Scientist: The target is a MobA-like NTP transferase domain-containing protein from Methanothermobacter, possibly just one domain of it.

Its sequence is: MGNMISAVVAAAGRGSRMMRDMAELGLEPVHKLLLPLNGVTVIEATVKAVLSAGVDECIVVTGHRAGEVEEALSGMDVRVVRNDPVDVPLSASLLRGVRAAGGDIILCAAGDQPAVSPATLRRIAEHADGSTVSILARGESGWLDNARGIGMPLAAGADLLRDYLPLGDGNINPLLWMMLEDGVRLYGVEASRPIELVNINHYSDYLRIRDHFLRTNADGN

The binder is a nanobody, starting as: EVQLVESGGGLVQPGGSLTLSCAASGFTSSPKMMAWYRQAPGKKRELVAGVFLSGYIHYMDSVKGRFTISRDNAKNSVYLQMNSLRAEDTAVYYCAARQKVSSRRRRTYWGQGTLVTVSS

Predicted structure:
């Protein structure tokens, strides 16, 4: 298996939970990927971390609010693939990115995980091959015998993802169970910090991530 | 020759119930996974529920608590009990089975589909 690594960043979702939360709090609703994180947006921070992990290319798959998300990414070293139609399950969105990718190994990341460090992403990609899926652990680390509670970010062989993503829905988890049953190995990479495990779905998640970003940049750098 | 034959689709009112059945034949050993997928007009086919030989069961979020999947390994059959049906459950439902076809190859087999229409 070669060492060319393509990242596929899922940025096509509705963000409905965040917008509902903000409306209930009397705030003007904003798509979660466009929320500010210390001078950039959530999606910019996520993509920056992915690029810093040393990938050979980065593909961002857009859908809902695609124009705004793409504008936020202008000037960054990414390729954008827009879903058409926009209302597709996550597995179909990822498949579109995988099909556009040239790498032997695909690093799949959610656009709403800006706190996952480049070092962690690099370790995830390094443990993947054609018969091993490497994934951010959410419990046990090392070789896994089950897929309880795990999803993105993950890395896997491009051919493996092409075989399985067509079988999915809005959740990648059942595909991981199918892979285990079929003899594919799962390797869990331990998060360096608990904040790396946070997706931004609700406003409270955003506040936790925002506070993390303010603290890590407080040194004046 | 592997065959998957669905039955049990039909027209039902909102709040009603249906049981889908799928009989699988031609497998040399029990399939690793049996599942129900659905495809509504203008949408992509999506996994509704799956049951694995290991006993793991998956449901898509919108059907949890309303649908129950089960399998009979002796008959290589899978069932989907659908309760509290809603208009958005209207779709063609497909039975699927995944099987090892060689030491390193797997294949997904599909039925022809059965239409479920939920309409008042």
């Amino acid at each position: 298996m070669g060492n060319m690594i393509s990242a596929v960043v899922a940025a096509a979702g509705r963000g409905s939970r965040m917008m509902r939360d903000m409306a209930e709090l009397g705030l003007e609703p904003v798509h979660k990927l466009l929320l500010p994180l210390n001078g950039v947006t959530v999606i910019e921070a996520t993509v920056k971390a992915v690029l810093s992990a040393g990938v050979d290319e980065c593909i961002v798959v857009t859908g809902h609010r695609a124009g705004e998300v793409e504008e936020a990414l202008s000037g960054m070293d990414v390729r954008v693939v827009r879903n058409d139609p926009v209302d597709v399950p996550l597995s179909a969105s990822l498949l579109r990115g995988v099909r556009a990718a040239g790498g032997d190994i695909i690093l799949c990341a959610a656009g709403d995980q800006p706190a996952v460090s480049p070092a962690t992403l690099r370790r995830i990609a390094e443990h993947a091959d054609g018969s091993t899926v490497s994934i951010l652990a959410r419990g046990e680390s090392g070789w896994l015998d089950n897929a309880r509670g795990i999803g993105m970010p993950l890395a896997a062989g491009a051919d493996l993802l092409r075989d399985y993503l067509p079988l999915g829905d809005g959740n990648i988890n059942p595909l991981l169970w199918m892979m285990l049953e079929d003899g594919v190995r799962l390797y869990g990479v331990e998060a360096s910090r608990p904040i790396e495990l946070v997706n931004i779905n609700h406003y409270s998640d955003y506040l936790r991530i925002r506070d993390h970003f303010l603290r890590t940049n407080a040194d004046g750098n | 020759e592997v065959q998957l034959v669905e039955s049990g689709g039909g027209l039902v009112q909102p709040g009603g119930s249906l049981t889908l059945s799928c009989a699988a034949s031609g497998f040399t050993s029990s399939p690793k996974m049996m599942a129900w997928y659905r495809q509504a007009p203008g949408k992509k086919r999506e996994l509704v529920a799956g049951v694995f030989l290991s006993g793991y069961i998956h449901y898509m979020d919108s059907v949890k608590g309303r649908f129950t999947i089960s399998r009979d390994n002796a008959k290589n059959s899978v069932y989907l009990q659908m309760n509290s049906l809603r208009a958005e459950d209207t779709a063609v439902y497909y039975c699927a089975a995944r099987q090892k076809v060689s030491s390193r190859r797997r294949r997904t087999y599909w039925g022809q589909g059965t239409l479920v229409t939920v309409s008042s």

Where does it sit?

Colleague: Numbering sequentially along each chain, without an antibody scheme, the site comprises target Y164, N173, P174, W177, M178, E181 and D182 in helices, and L167, G168, D169 and N171 in loops. All structures and outcomes here are computed predictions, so real binding may differ.

Scientist: What does the nanobody mutation R106→Y do?

Colleague: R106, in CDR3, rests against target D182 and hydrogen-bonds to its backbone. Predicted affinity decreases sharply. The mutant cannot be placed reliably on the target, perhaps because a rigid aromatic ring fits poorly beside D182.

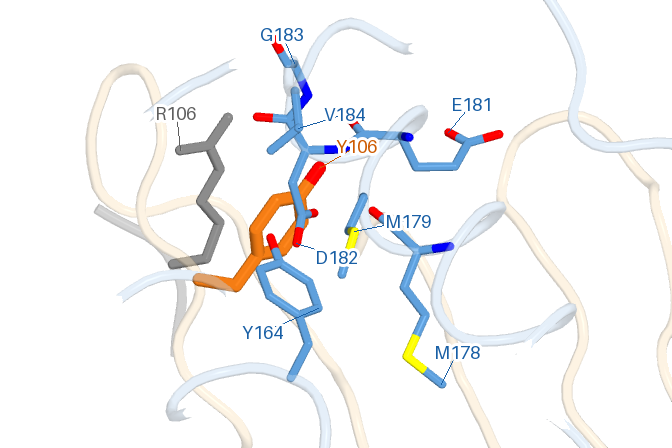
R106→Y overlaid on the baseline pose near target E181 and D182, with the old side chain gray, the new one orange and target residues blue. In every panel, a dashed line is a polar contact in that particular model; the description keeps to bonds found in a majority of the models.

Scientist: And T108→A?

Colleague: T108, also in CDR3, touches target L167. This mutant greatly underperforms in silico, with no dependable binding pose. Alanine may be too small to cover the leucine or support the loop.

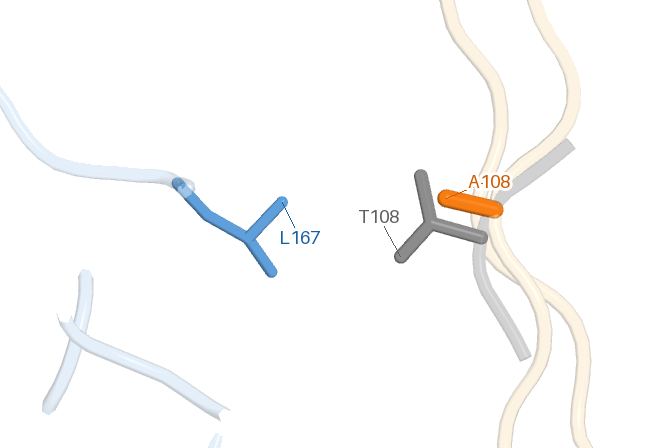
T108→A beside target L167.

Scientist: What about M33→Y?

Colleague: M33, in CDR1, lies against target M178. Predicted affinity is far lower, and the complex is uncertain. Tyrosine's polar hydroxyl may be hard to accommodate at this hydrophobic contact.

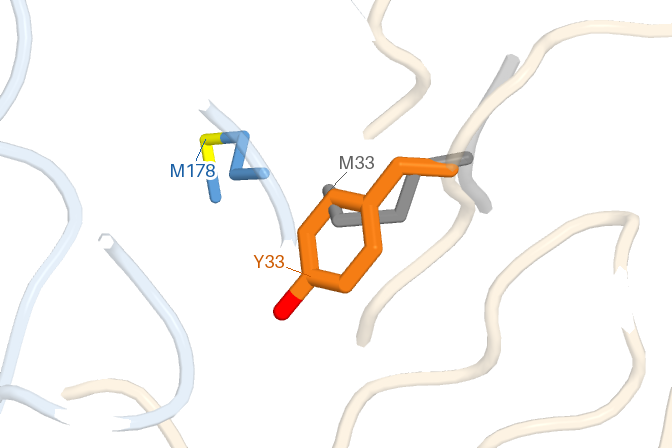
M33→Y beside target M178.

Scientist: How does T108→W compare with the starting design?

Colleague: It replaces the threonine touching target L167, and predicted affinity is about unchanged, so T108 stays. Tryptophan reaches both L167 and M178, and binder H58 picks up target N171. However, binder L47 leaves target D169, and hydrogen bonds from binder S54 to target E181 and binder R98 to target Y164 disappear. The gains and losses plausibly cancel.

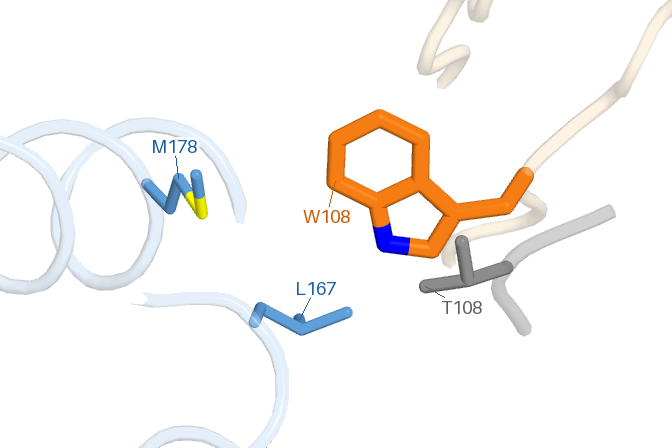
T108→W with target L167 and M178.

Scientist: What happens with R104→H?

Colleague: R104, in CDR3, has no consistent partner on the target. The mutant performs about the same in silico and is not kept. Histidine finds no lasting contact either, which probably explains the indifference.

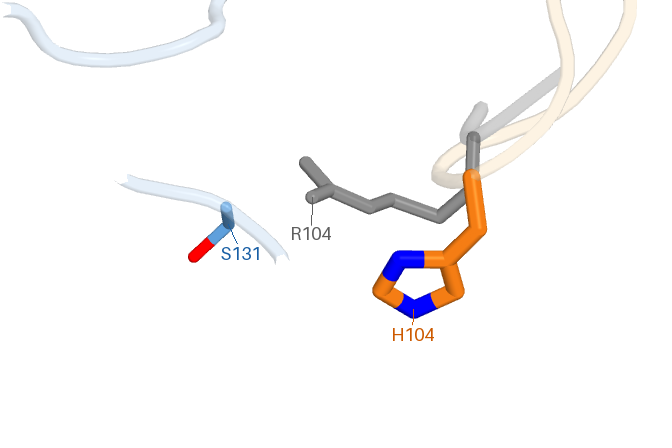
R104→H with target S131.

Scientist: And reversing a charge with K32→E?

Colleague: K32, in CDR1, only grazes target E181. The mutation is expected to reduce affinity severely, and no convincing pose emerges. Target E181 and D182 are both acidic, so they likely repel a glutamate even without close contact.

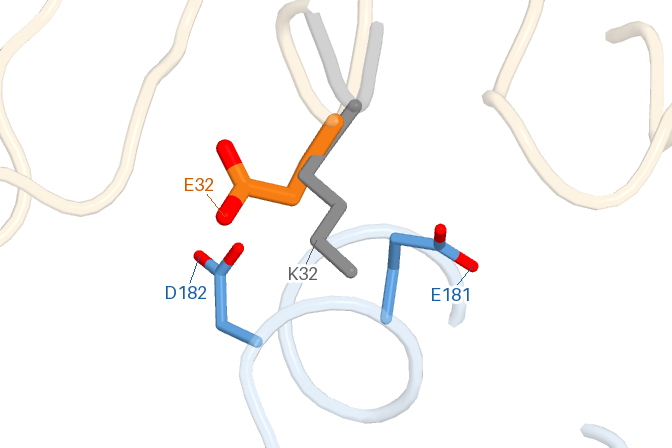
K32→E near target E181 and D182.

Scientist: What about Y56→I/H58→F?

Colleague: Both are in CDR2. Y56 hydrogen-bonds to target N173 and W177 and leans on the latter, while H58 hydrogen-bonds to target D169 and touches P174. The mutant underperforms in silico. I56 and F58 still meet W177 and P174, but the hydrogen bonds are gone. That suggests the polar groups matter, though the two mutations' effects cannot be separated.

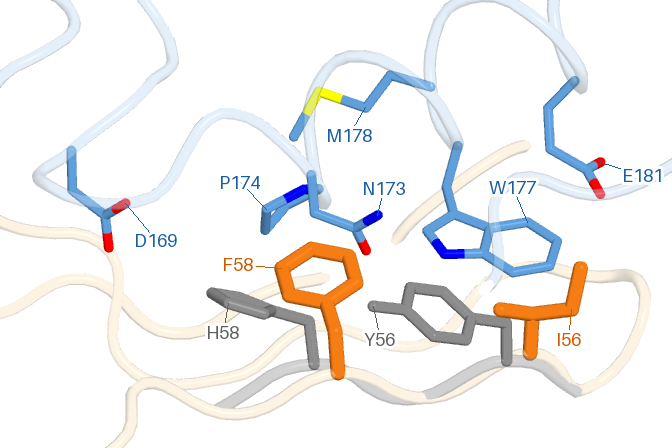
Y56→I/H58→F with target D169, N173, P174 and W177.

Scientist: How does F52→Y fare?

Colleague: F52, in CDR2, nestles against target W177, M178 and E181. Predicted affinity increases, and this mutant becomes the baseline. Y52 keeps M178 and E181 but loses W177, while binder R98 gains contact with M178. The hydroxyl may suit this partly polar spot, but it shows no hydrogen bond here, so the contacts do not clearly explain the gain.

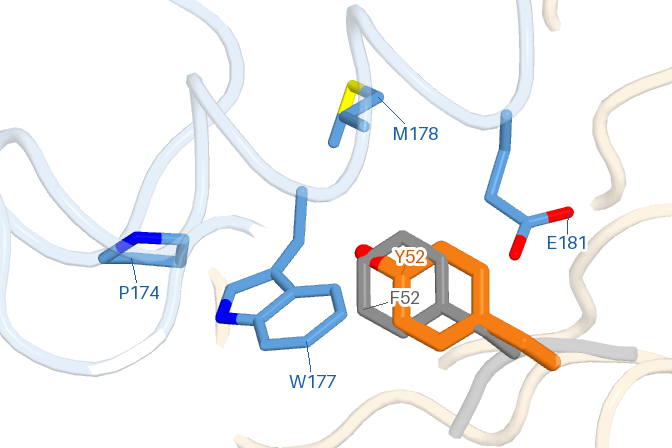
F52→Y with target P174, W177, M178 and E181.

Scientist: And Y52→E?

Colleague: That replaces the ring lying against target M178 and E181. Predicted affinity is much lower than the baseline's, with no trustworthy pose. Losing aromatic packing while putting a negative charge beside E181 is the likely cause.

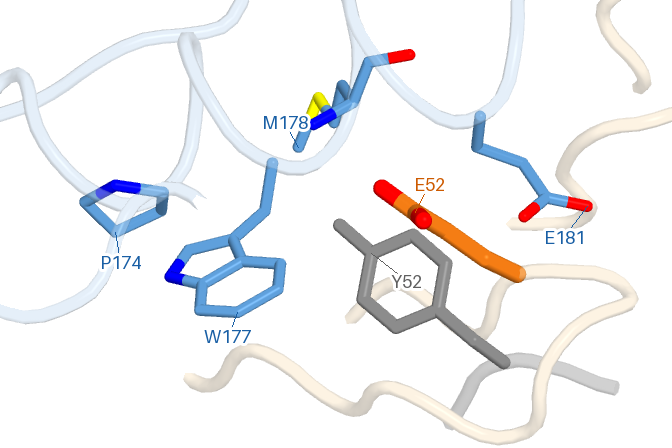
Y52→E with target P174, W177, M178 and E181.

Scientist: What does R106→V do?

Colleague: In this baseline, R106 simply rests on target D182. The mutant outperforms it in silico, so V106 is carried forward with Y52. Valine keeps the D182 contact, binder K32 gains a hydrogen bond to the backbone of target E181, and framework K44 loses touch with target A92. A positive charge seems unnecessary at 106, where a compact side chain may fit more easily than tyrosine's ring.

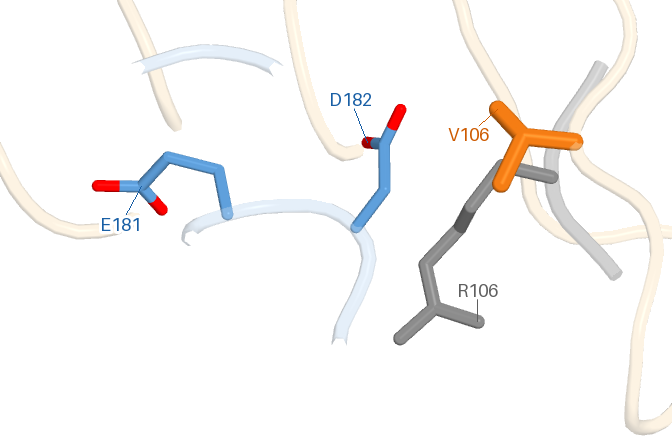
R106→V near target E181 and D182.

Scientist: What about Y52→H?

Colleague: Y52 still contacts target M178 and E181. Histidine is expected to reduce affinity greatly, and the nanobody has no well-defined placement. A smaller, more polar ring probably covers this surface less well than phenylalanine or tyrosine.

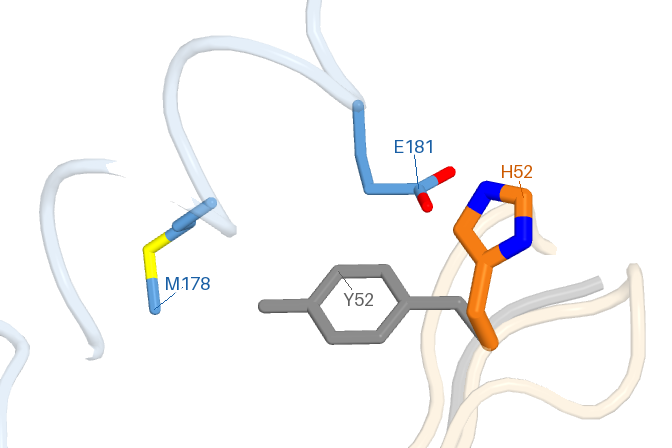
Y52→H overlaid on the baseline pose, with target M178 and E181.

Scientist: And Y56→M/R98→W?

Colleague: Y56 lies against target W177 and hydrogen-bonds to it. R98, in CDR3, touches target M178 and forms a salt bridge with D182. Predicted affinity decreases steeply, leaving no reliable complex. Tryptophan cannot make that salt bridge and methionine lacks tyrosine's ring and hydroxyl, so either or both could be responsible.

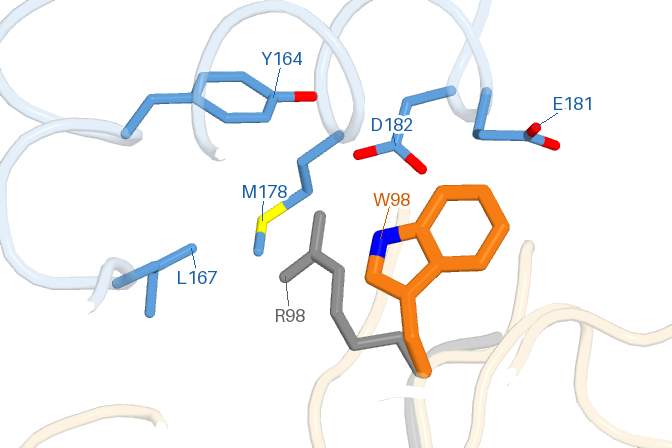
R98→W overlaid on the baseline pose, with target Y164, L167, M178 and D182.

Scientist: How does L53→G fare?

Colleague: L53, in CDR2, makes no persistent target contact. The mutant underperforms by a wide margin in silico, and its pose is unresolved. Contacts do not explain this, though glycine's flexibility may alter the loop in a way that depends on its neighbours.

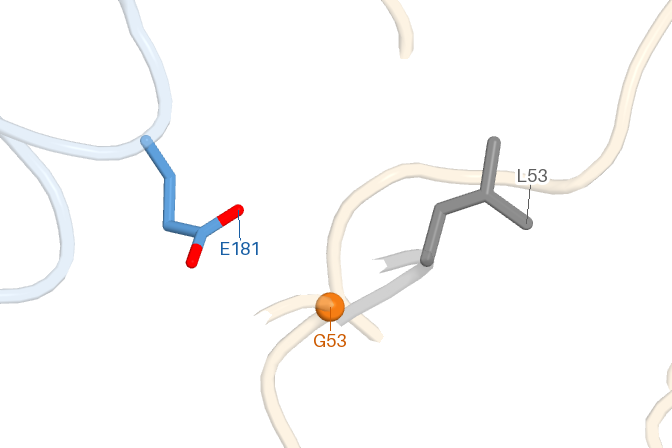
L53→G near target E181.

Scientist: And M33→F/L53→G?

Colleague: M33 sits against target M178, while L53 has no regular partner. Predicted affinity is higher, and both mutations join the baseline. F33 keeps the M178 contact, and the G53 backbone hydrogen-bonds to target E181. Binder Y52 now touches target W177 and hydrogen-bonds to the backbone of P174. Binder K32 trades its hydrogen bond to E181 for packing, and binder S54 loses its side-chain bond to that residue.

Since L53→G alone is strongly disfavored, its effect appears to depend on position 33. Phenylalanine, lacking tyrosine's hydroxyl, may steady the interface while glycine lets CDR2 settle against E181. No mutant shows what M33→F does with L53 retained.

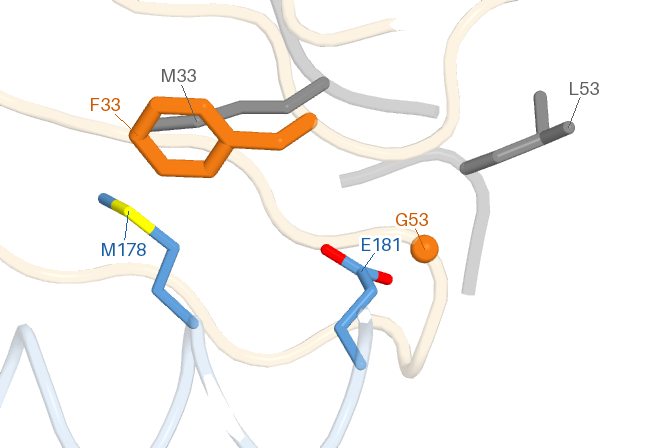
M33→F/L53→G with target M178 and E181.

Scientist: What happens with S54→N/Y56→L?

Colleague: In CDR2, S54 hydrogen-bonds through its backbone to target E181, and Y56 leans on target W177. The pair is expected to reduce affinity substantially, and no credible pose results. Asparagine might distort the loop, or leucine might match W177 less well than an aromatic ring does.

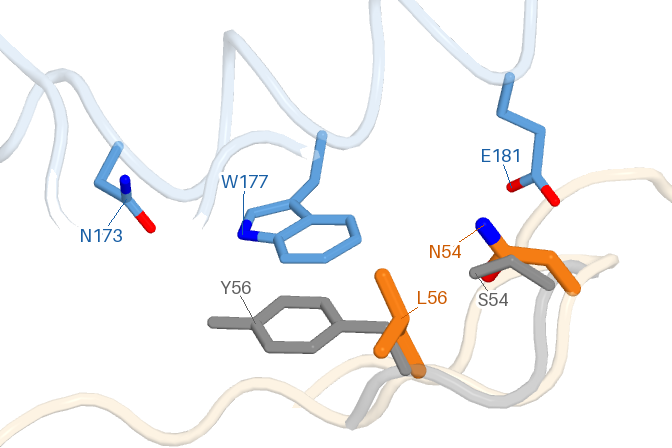
S54→N/Y56→L overlaid on the baseline pose, with target N173, W177 and E181.

Scientist: Which design ranks highest overall?

Colleague: The one carrying M33→F/F52→Y/L53→G/R106→V. Its predicted affinity is far higher than the starting design's, and its interface is modelled with confidence.

Its sequence is: EVQLVESGGGLVQPGGSLTLSCAASGFTSSPKFMAWYRQAPGKKRELVAGVYGSGYIHYMDSVKGRFTISRDNAKNSVYLQMNSLRAEDTAVYYCAARQKVSSRRVRTYWGQGTLVTVSS

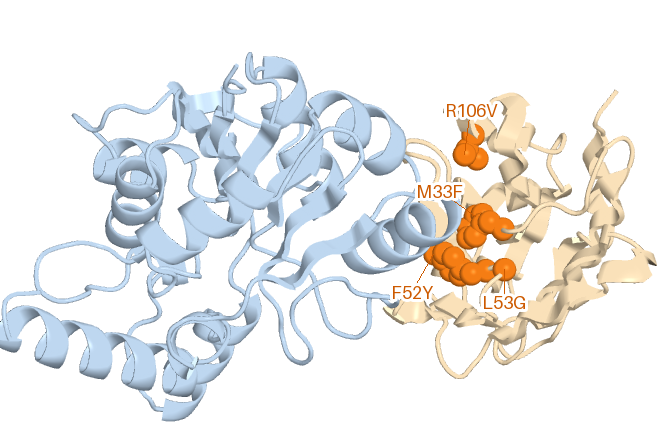
The whole final complex, with the target pale blue, the binder pale orange and side chains that differ from the start as orange spheres.

Scientist: So what does this target want from a binder?

Colleague: The predictions favor aromatic cover for target W177 and M178, supplied by binder F33, Y52 and Y56, with polar partners for the surrounding acids. Binder H58 hydrogen-bonds to target D169, the backbones of binder G53 and S54 meet target E181, and binder R98 forms a salt bridge with target D182 and a hydrogen bond with Y164. Compact V106 also suits the spot beside D182, while framework Y37, L47 and M60 hold the target loop from L167 to D169.

On the binder, the predictions disfavor glutamate at 32 or 52, histidine at 52, tyrosine at 33 or 106, and alanine at 108. Glycine at 53 is favored only alongside F33. Every mutant replacing Y56 underperforms in silico, so keeping it is prudent, although each also carries a second mutation.